The target was an SCP2 domain-containing protein from Oceanospirillales: MKFRLLLIGLGFLMKRASSNNPAFIKKLEGKDMSFEISSDDGVCRAFRVKDNKVSSSGGQAKDPEFCLRFNTAEEGFKALTAKNAQLAFMKGIQDKTIRVEGNPMSLMWFQGIAGMVVPKKKKKKKKEAA

The starting binder was an antibody Fv, with heavy and light chains each numbered sequentially: VH: EVQLQESGPSLVKPSQTLSLTCSVTGDSDFFRLWSWIRKFPGNKLEYMGYIFLGVITGYHPSLKSRISITRDTSKNQYYLQLNSVTTEDTATYYCARQPENYWGQGTSVTVSS VL: DIVLTQSPATLSVTPGDSVSLSCRASQSVGLDLHWYQQKSHESPRLLIKYASELESGIPSRFSGSGSGTDFTLSINSVETEDFGMYFCQQIKSRLLTFGGGTKLEIK

The predicted pose of the binder on its target:
């Protein structure tokens, strides 16, 4: 449930950013591709990038440039919302609970644009010992 | 800032294994292509391969049987191993964070009897 | 494999000349092409990213254009520090292959 809604929400935020965020639109420049995010327990969402716009739909992508697959929806939700997503992905790939298929450059690109649309709260500045 | 530095032997005998280390300071971002690139005496550049997310590798097809790129997740280092070298492997070797503009200084390796 | 073919192999010019260097890809790379300069005994220096974006700190006499399979690096009014090797690199595929290079030399 949570993972399906997360992916739907991500698709909505990216579609909106395609219309009103110049920095996001610049990252789409020259792209004509699809990608897919899924879990083995039945969640699957396709994303399409064309003409400086992102759209998404339920189901499989046609000829995806990369696929991001999780063993379960719960693992997908935890990995995509993790405080340290890079560590979560590295551990998941080593443990074979996360599988990345296709072009790593596209995954790097995806991580970048996903970060542009997820609201992030500014932390108050703190002096820290370490 | 992010800085990269190659280290390893400058002379290796044919049929031996060339082993190089790239030491990284400033950042340890795993969502990057941590790469090895070499320049031959004829001023040709070859992208040898990369490690991504500490575990995913990609290698130039001509090197696939001889090359290994690894990363120590507890250290800020990644490594090149090139087996069964010949004099044709004589080159300057660079580590780099690609496609961004972070390069080591390069290390010259000669393969000679 | 994406093969990048650079031409000419050598370009002899006088300082002050304007020049264009060509890079052709065996299949489309979109805008995913970088240009590097390399002088003797130095690491490669990024000049142009994503076909046309000038890297910070690079003089404005350098510019890039093109998309798909045909790309051009232009140098308006070559200066003496510009002589050396120039490489294109595609960043579309998993293996970030380089072209064969163009040597820019003094006439």
């Amino acid at each position: 449930m949570k993972f399906r809604l997360l992916l739907i929400g991500l698709g909505f935020l990216m579609k909106r950013a395609s219309s009103n965020n110049p920095a996001f639109i610049k990252k789409l420049e020259g792209k004509d591709m699809s990608f897919e995010i899924s879990s083995d327990d039945g969640v699957c969402r396709a994303f399409r990038v064309k003409d400086n716009k992102v759209s998404s739909s339920g189901g499989q992508a046609k000829d995806p440039e990369f696929c991001l697959r999780f063993n379960t929806a719960e693992e997908g939700f935890k990995a995509l919302t993790a405080k340290n997503a890079q560590l979560a992905f590295m551990k998941g790939i080593q443990d074979k609970t996360i599988r990345v298929e296709g072009n790593p450059m596209s995954l790097m690109w995806f991580q970048g644009i996903a970060g542009m649309v997820v609201p992030k709260k500014k932390k108050k500045k703190k002096k820290e010992a370490a | 800032e992010v800085q990269l530095q190659e280290s390893g032997p400058s002379l290796v005998k044919p049929s031996q294994t060339l082993s190089l280390t790239c030491s990284v300071t400033g950042d340890s971002d795993f969502f990057r292509l941590w790469s090895w690139i070499r320049k031959f005496p004829g001023n040709k550049l070859e992208y040898m391969g990369y490690i991504f997310l500490g575990v995913i590798t990609g290698y130039h097809p001509s090197l696939k049987s001889r090359i290994s790129i690894t990363r120590d997740t507890s250290k800020n280092q990644y490594y090149l191993q090139l087996n069964s070298v010949t004099t044709e492997d004589t080159a300057t070797y660079y580590c780099a964070r690609q496609p961004e503009n972070y390069w080591g200084q390069g290390t010259s390796v000669t393969v000679s009897s | 494999d994406i093969v990048l073919t650079q031409s000419p192999a050598t370009l002899s010019v006088t300082p002050g000349d304007s020049v264009s260097l060509s890079c052709r890809a065996s299949q489309s790379v979109g805008l995913d092409l970088h240009w590097y300069q390399q002088k003797s005994h130095e690491s490669p220096r990024l000049l142009i990213k994503y076909a046309s974006e000038l890297e910070s700190g690079i003089p404005s006499r350098f510019s890039g254009s093109g998309s798909g399979t045909d790309f051009t690096l232009s140098i308006n009014s070559v200066e003496t520090e510009d002589f050396g090797m120039y490489f294109c690199q595609q960043i579309k595929s998993r293996l970030l292959t380089f072209g064969g290079g163009t040597k820019l030399e003094i006439k």

The site included helical target residues from Gln86 to Gln111, among them a hydrophobic patch of Pro104, Met105, Leu107 and Met108. Target loops contributed Glu29 to Asp32, Glu65, Gly102 and Asn103. All structures and binding effects here were computed, not measured in a laboratory. Each variant was built on and compared with the reference, the best design up to that point.

Variant 1, light p.Leu31Arg, replaced a CDR-L1 leucine that lay against target Glu29. Predicted affinity was essentially unchanged. The arginine made no lasting contact despite its complementary charge, suggesting that the leucine had contributed little.

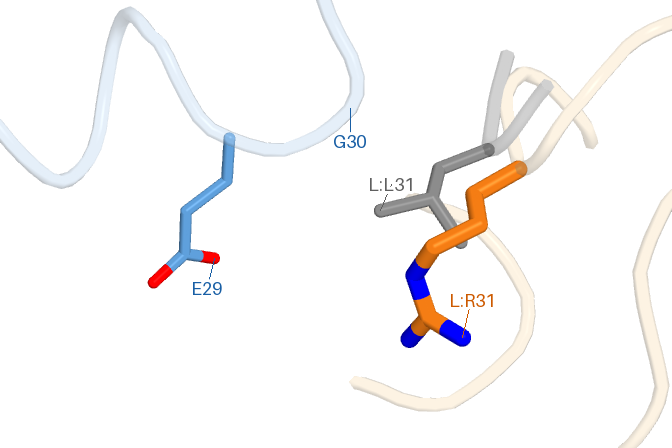
Light p.Leu31Arg near target Glu29 and Gly30, with the old side chain gray, the new one orange and target residues blue. Here and below, any dashes link polar atoms that lie close in one sampled model; some don't hold up in repeat predictions, and the text doesn't count them.

Variant 2 combined heavy p.Asp29Asn and p.Phe30Trp in CDR-H1. Both original residues hydrogen-bonded to target Gln86, the phenylalanine through its backbone while also touching target Met90. Predicted affinity stayed level. The asparagine only grazed Gln86, while the tryptophan kept the backbone bond and rested on both residues. Extra bulk brought no evident benefit.

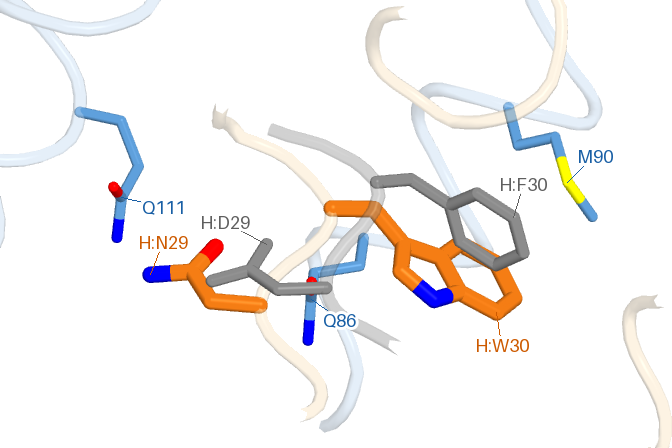
Heavy p.Asp29Asn and p.Phe30Trp with target Gln86, Met90 and Gln111.

Variant 3 carried heavy p.Phe30Leu with light p.Gly30Ser and p.Leu31Ile. The phenylalanine had met target Gln86 and Met90, the leucine had met target Glu29, and the glycine had no stable partner. Predicted affinity increased, and this became the reference. Heavy Leu30 and light Ile31 kept those partners, while light Ser30 hydrogen-bonded to the backbone of target Gly30. That bond may have helped, but no mutation was isolated.

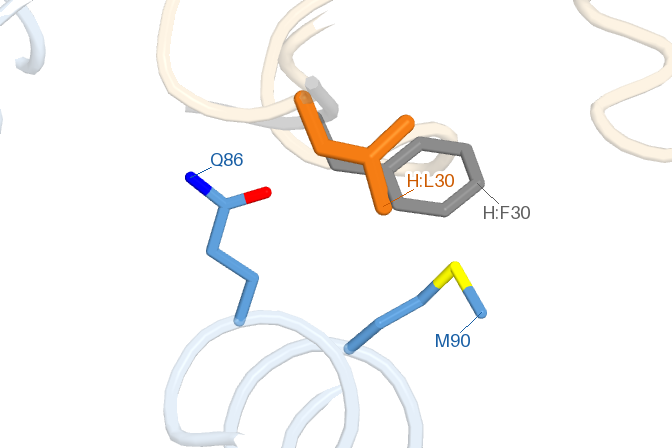
Heavy p.Phe30Leu with target Gln86 and Met90.

Variant 4 restored two starting residues through heavy p.Leu30Phe and light p.Ile31Leu, which sat by target Gln86/Met90 and Glu29 respectively. It added light p.Arg94Lys in CDR-L3, where arginine touched target Gly102 and Asn103. Predicted affinity held steady. Contacts were largely preserved, so neither heavy Leu30 nor light Ile31 appeared essential.

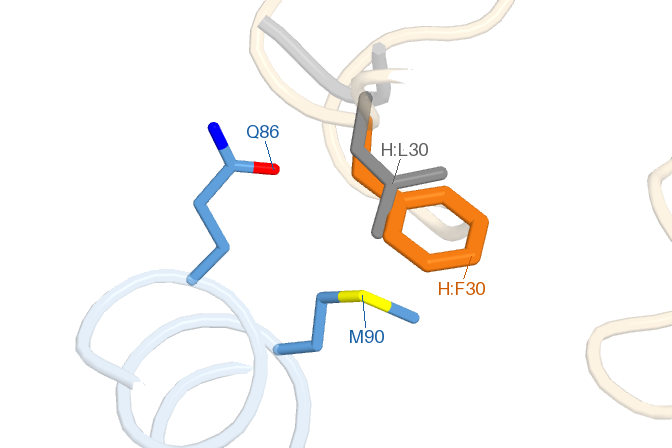
Heavy p.Leu30Phe with target Gln86 and Met90.

Variant 5 introduced heavy p.Arg32Lys, heavy p.Leu33Lys and light p.Leu96Gln. The arginine brushed target Met108, and both leucines lay against target Met105. Predicted affinity decreased. Heavy Lys33 still reached Met105, but light Gln96 did not, and heavy Tyr50 and Phe52 shifted off target Pro104. Charged and polar groups were probably poor replacements for leucines around a methionine.

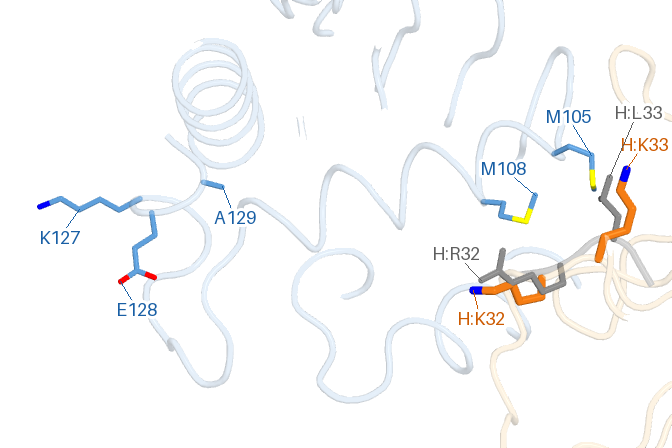
Heavy p.Arg32Lys and p.Leu33Lys with target residues including Met105 and Met108.

In variant 6, light p.Ser30Leu replaced the serine bonded to the backbone of target Gly30. There was no appreciable change in predicted affinity. Leucine could not form that bond and only skimmed Gly30, which argued against the bond alone explaining the earlier gain.

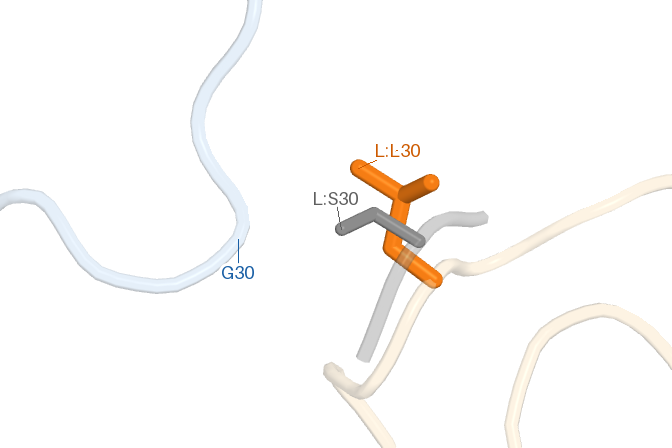
Light p.Ser30Leu beside target Gly30.

Variant 7 paired heavy p.Val55Gln in CDR-H2 with heavy p.Pro99Gly in CDR-H3. The valine touched target Ile93 and Gln94, and the proline touched target Met105. Predicted affinity was higher, and both mutations entered the reference. Heavy Gln55 kept the valine's partners and hydrogen-bonded to the backbone of target Met90. Heavy Gly99 made no steady contact, but heavy Gln98 now met Met105, and light Asp32 formed a salt bridge with target Lys31. A more flexible loop may have let the interface settle, though the two effects could not be separated.

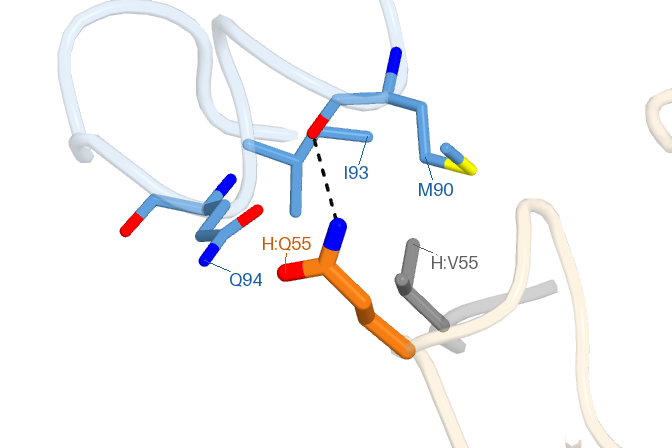
Heavy p.Val55Gln with target Met90, Ile93 and Gln94.

Variant 8 tested light p.Arg94Lys alone, at an arginine resting on target Asn103. Predicted affinity remained similar. Lysine made the same contact, so either long, basic side chain seemed adequate.

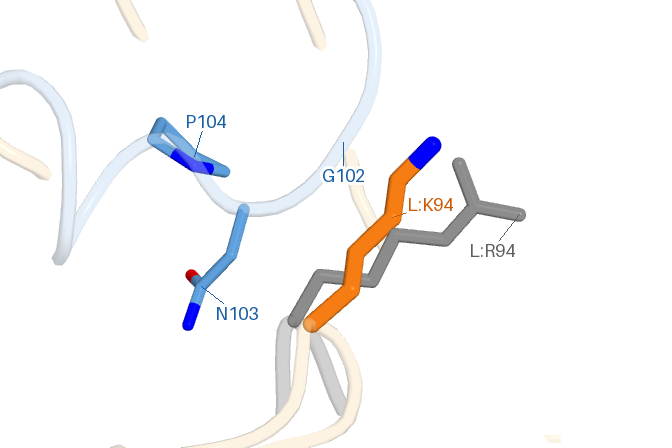
Light p.Arg94Lys with target Gly102, Asn103 and Pro104.

Variant 9, heavy p.Phe31Leu, removed a ring that contacted target Gln86, Phe89 and Gln111. Predicted affinity hardly moved. The leucine retained only Gln86, and heavy Gln55 lost its hydrogen bond. New contacts from heavy Leu30 to target Met90 and light Arg94 to the target Gly102 backbone may have compensated.

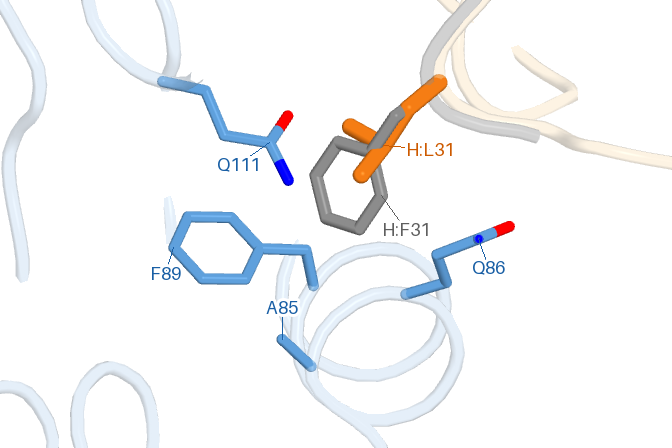
Heavy p.Phe31Leu with target Ala85, Gln86, Phe89 and Gln111.

Variant 10, light p.Leu96Tyr, changed a CDR-L3 leucine lying against target Met105. Predicted affinity increased, making this the new reference. The tyrosine packed against Met105 and target Asn103 and hydrogen-bonded to the latter. A ring with a polar tip probably suited this boundary between hydrophobic and polar surface, whereas glutamine had made no steady contact there. The gain came even though the heavy Gln55 hydrogen bond was again lost.

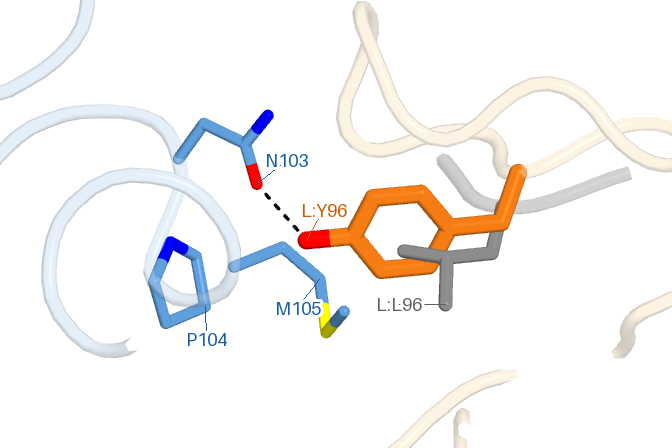
Light p.Leu96Tyr with target Asn103, Pro104 and Met105.

Variant 11 combined light p.Ser30Thr and p.Tyr50Gln. The serine by then bonded to the backbones of target Gly30 and Asp32, while the CDR-L2 tyrosine lay on target Trp109. Predicted affinity was lower. Both replacements made only glancing contacts. Since light position 30 had tolerated leucine, losing the aromatic packing was the likelier cause, although it was not tested alone.

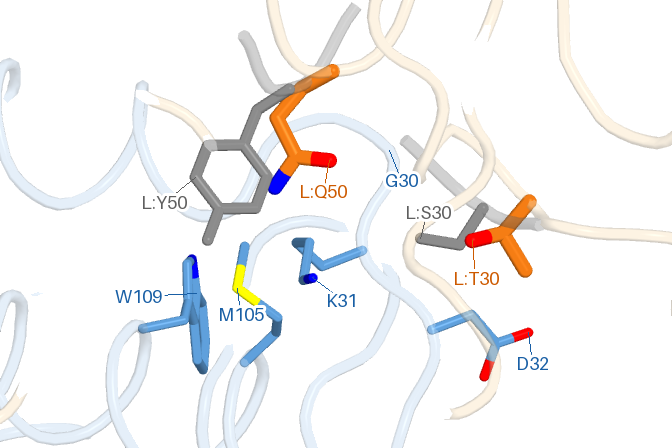
Light p.Ser30Thr and p.Tyr50Gln with target residues including Gly30, Asp32 and Trp109.

Variant 12 made heavy p.Gln98Leu, at a contact with target Met105, and light p.Ile31Glu, at a contact with target Gly30 and Lys31. Predicted affinity decreased sharply. The leucine still met Met105, but the glutamate scarcely reached Gly30, and light Ser30 lost its hydrogen bonds. Repulsion from the loop's acidic target Glu29 and Asp32 was plausible, as arginine had been tolerated at light position 31. An effect of the heavy mutation could not be excluded.

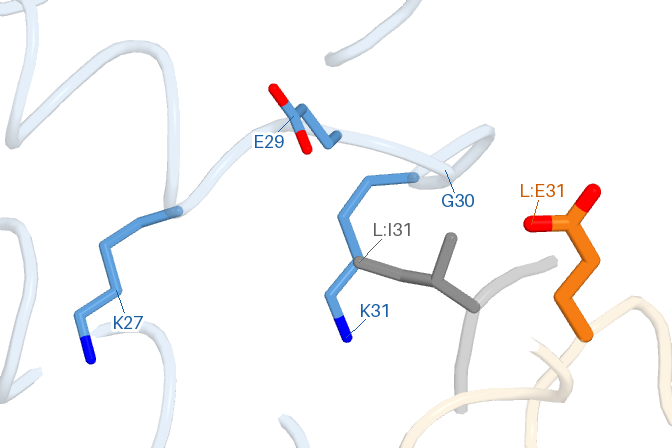
Light p.Ile31Glu with target Lys27, Glu29, Gly30 and Lys31.

Variant 13 returned three light residues to their starting identities with p.Ser30Gly, p.Ile31Leu and p.Tyr96Leu. The first two had engaged target Gly30 to Asp32, and the tyrosine had engaged target Asn103 and Met105. Predicted affinity was much lower. The hydrogen bonds from these positions vanished, light Leu96 barely reached Met105, and light Glu53 approached the like-charged target Glu29. Removing the tyrosine probably explained part of the loss, perhaps compounded by a looser CDR-L1.

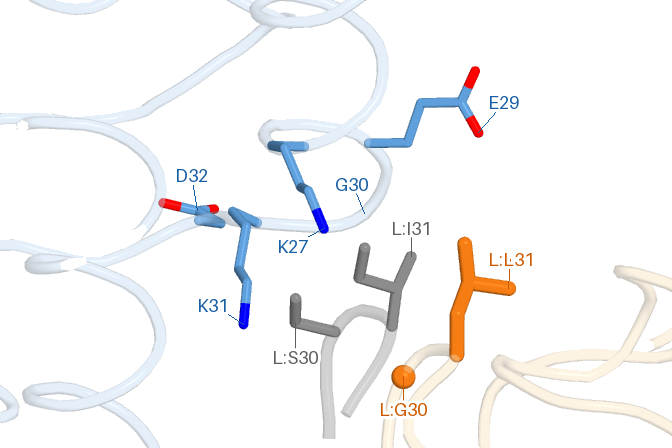
Light p.Ser30Gly and p.Ile31Leu with target Lys27 and Glu29 to Asp32.

Variant 14 carried heavy p.Phe31Tyr, heavy p.Leu33Phe and light p.Arg94Leu. The original residues touched target Leu107/Met108/Gln111, Pro104/Met105 and Gly102 to Pro104, respectively. A large decrease in predicted affinity followed. Heavy Tyr31 left Leu107 and Met108, heavy Phe33 added Met108, and light Leu94 moved onto Met105, while heavy Tyr50 and Gln98 lost their contacts with the patch. Crowding may have displaced the binder, but no single mutation could be blamed.

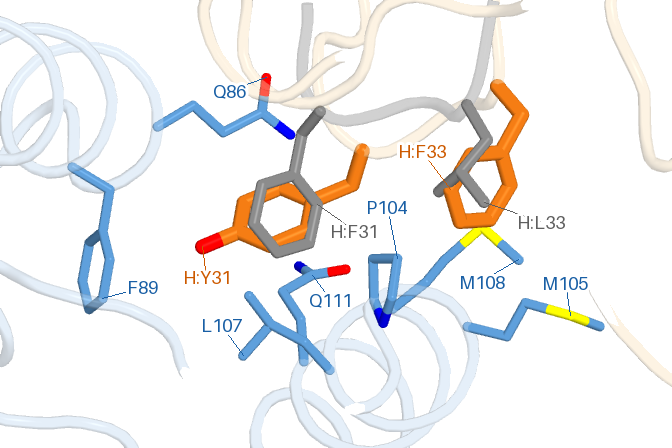
Heavy p.Phe31Tyr and p.Leu33Phe with target residues including Gln86, Pro104, Met105, Met108 and Gln111.

Variant 15, heavy p.Asp29Ser, altered a residue that now only brushed target Gln86. Predicted affinity was about the same. Serine was equally peripheral. Light Ser30 lost its hydrogen bonds, again suggesting that they were dispensable.

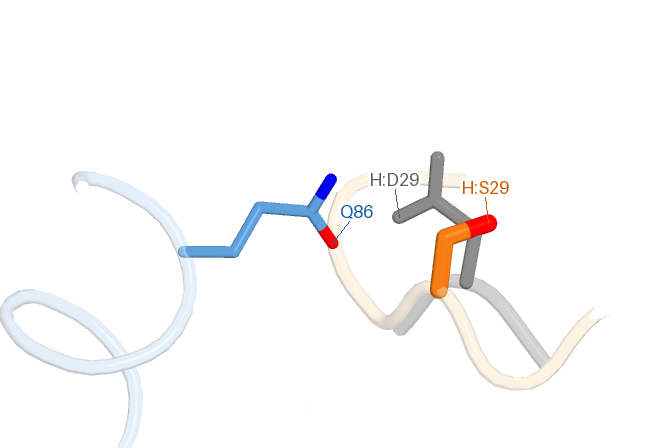
Heavy p.Asp29Ser beside target Gln86.

Variant 16 combined heavy p.Asp29Thr with light p.Ile91Leu and p.Ser93Asp. The aspartate and serine grazed target Gln86 and Asn103 respectively, while the isoleucine touched target Met105 and bonded to Asn103 through its backbone. Predicted affinity showed no clear shift. Each replacement kept these contacts, as might be expected of peripheral positions and a conservative hydrophobic swap.

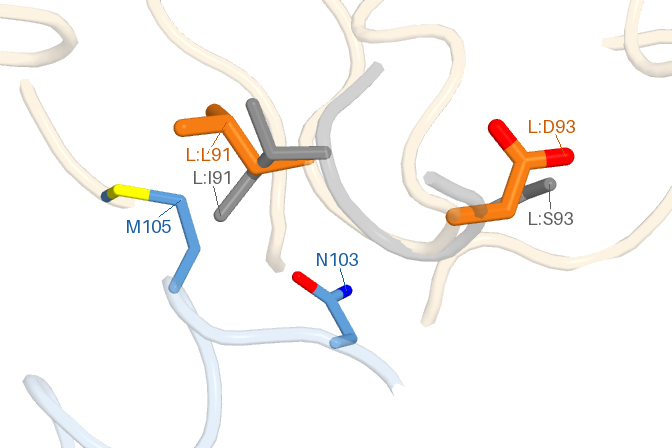
Light p.Ile91Leu and p.Ser93Asp with target Asn103 and Met105.

Variant 17 introduced heavy p.Phe52Tyr and p.Leu53Asn. The phenylalanine covered target Pro104, Leu107 and Met108, and the leucine touched target Ile93. Predicted affinity was comparable to the reference. The asparagine kept Ile93, but the tyrosine retained only Pro104, and heavy Phe31 shifted to target Phe89. The contacts did not explain why these losses cost so little.

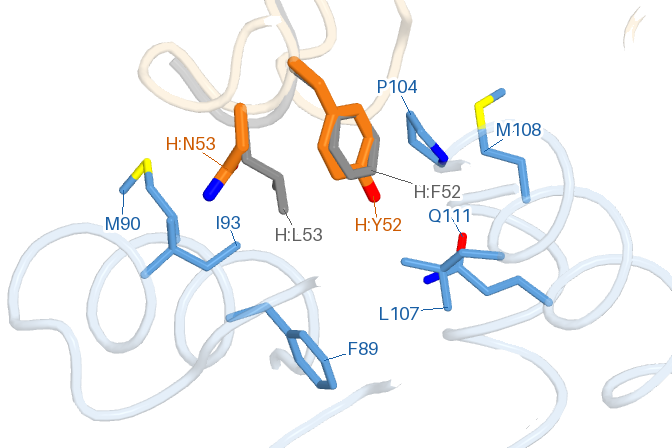
Heavy p.Phe52Tyr and p.Leu53Asn with target residues including Ile93, Pro104, Leu107 and Met108.

The best design was variant 10, with a confidently modelled interface and much higher predicted affinity than the start. It carried heavy p.Phe30Leu, p.Val55Gln and p.Pro99Gly, and light p.Gly30Ser, p.Leu31Ile and p.Leu96Tyr: VH: EVQLQESGPSLVKPSQTLSLTCSVTGDSDLFRLWSWIRKFPGNKLEYMGYIFLGQITGYHPSLKSRISITRDTSKNQYYLQLNSVTTEDTATYYCARQGENYWGQGTSVTVSS VL: DIVLTQSPATLSVTPGDSVSLSCRASQSVSIDLHWYQQKSHESPRLLIKYASELESGIPSRFSGSGSGTDFTLSINSVETEDFGMYFCQQIKSRLYTFGGGTKLEIK

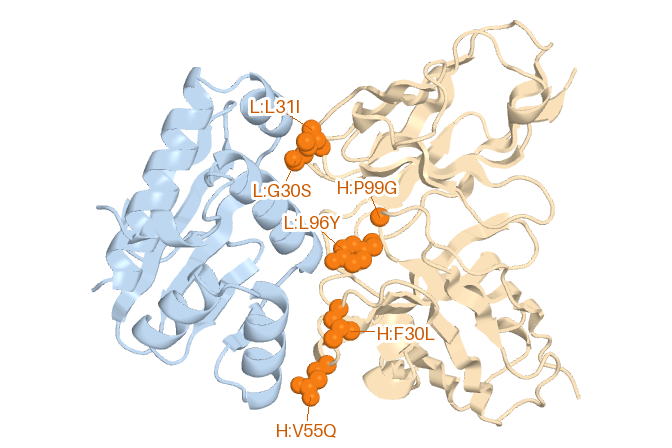
The final complex, with the target pale blue, the binder pale orange and the mutated side chains as orange spheres.

Overall, the predictions favored close, largely hydrophobic coverage of target Pro104 to Trp109, supplied by heavy Phe31, Leu33, Tyr50 and Phe52 and light Tyr50 and Ile91. The clearest preference was for light Tyr96, which both covered target Met105 and hydrogen-bonded to target Asn103. Heavy Gln55 and Gly99 were favored as a pair, and light position 94 accepted either arginine or lysine. Around this core, light Asp32, Glu53 and Lys92 formed modelled salt bridges with target Lys31, Lys27 and Glu65, though none was mutated. Heavy positions 29 and 30 were permissive.

The changes to avoid were inferred from combined mutations: lysine or phenylalanine at heavy 33, glutamine at light 50 or 96, glutamate at light 31, and loss of the basic residue at light 94. Reverting light Tyr96 together with Ser30 and Ile31 was also strongly disfavored in the predictions.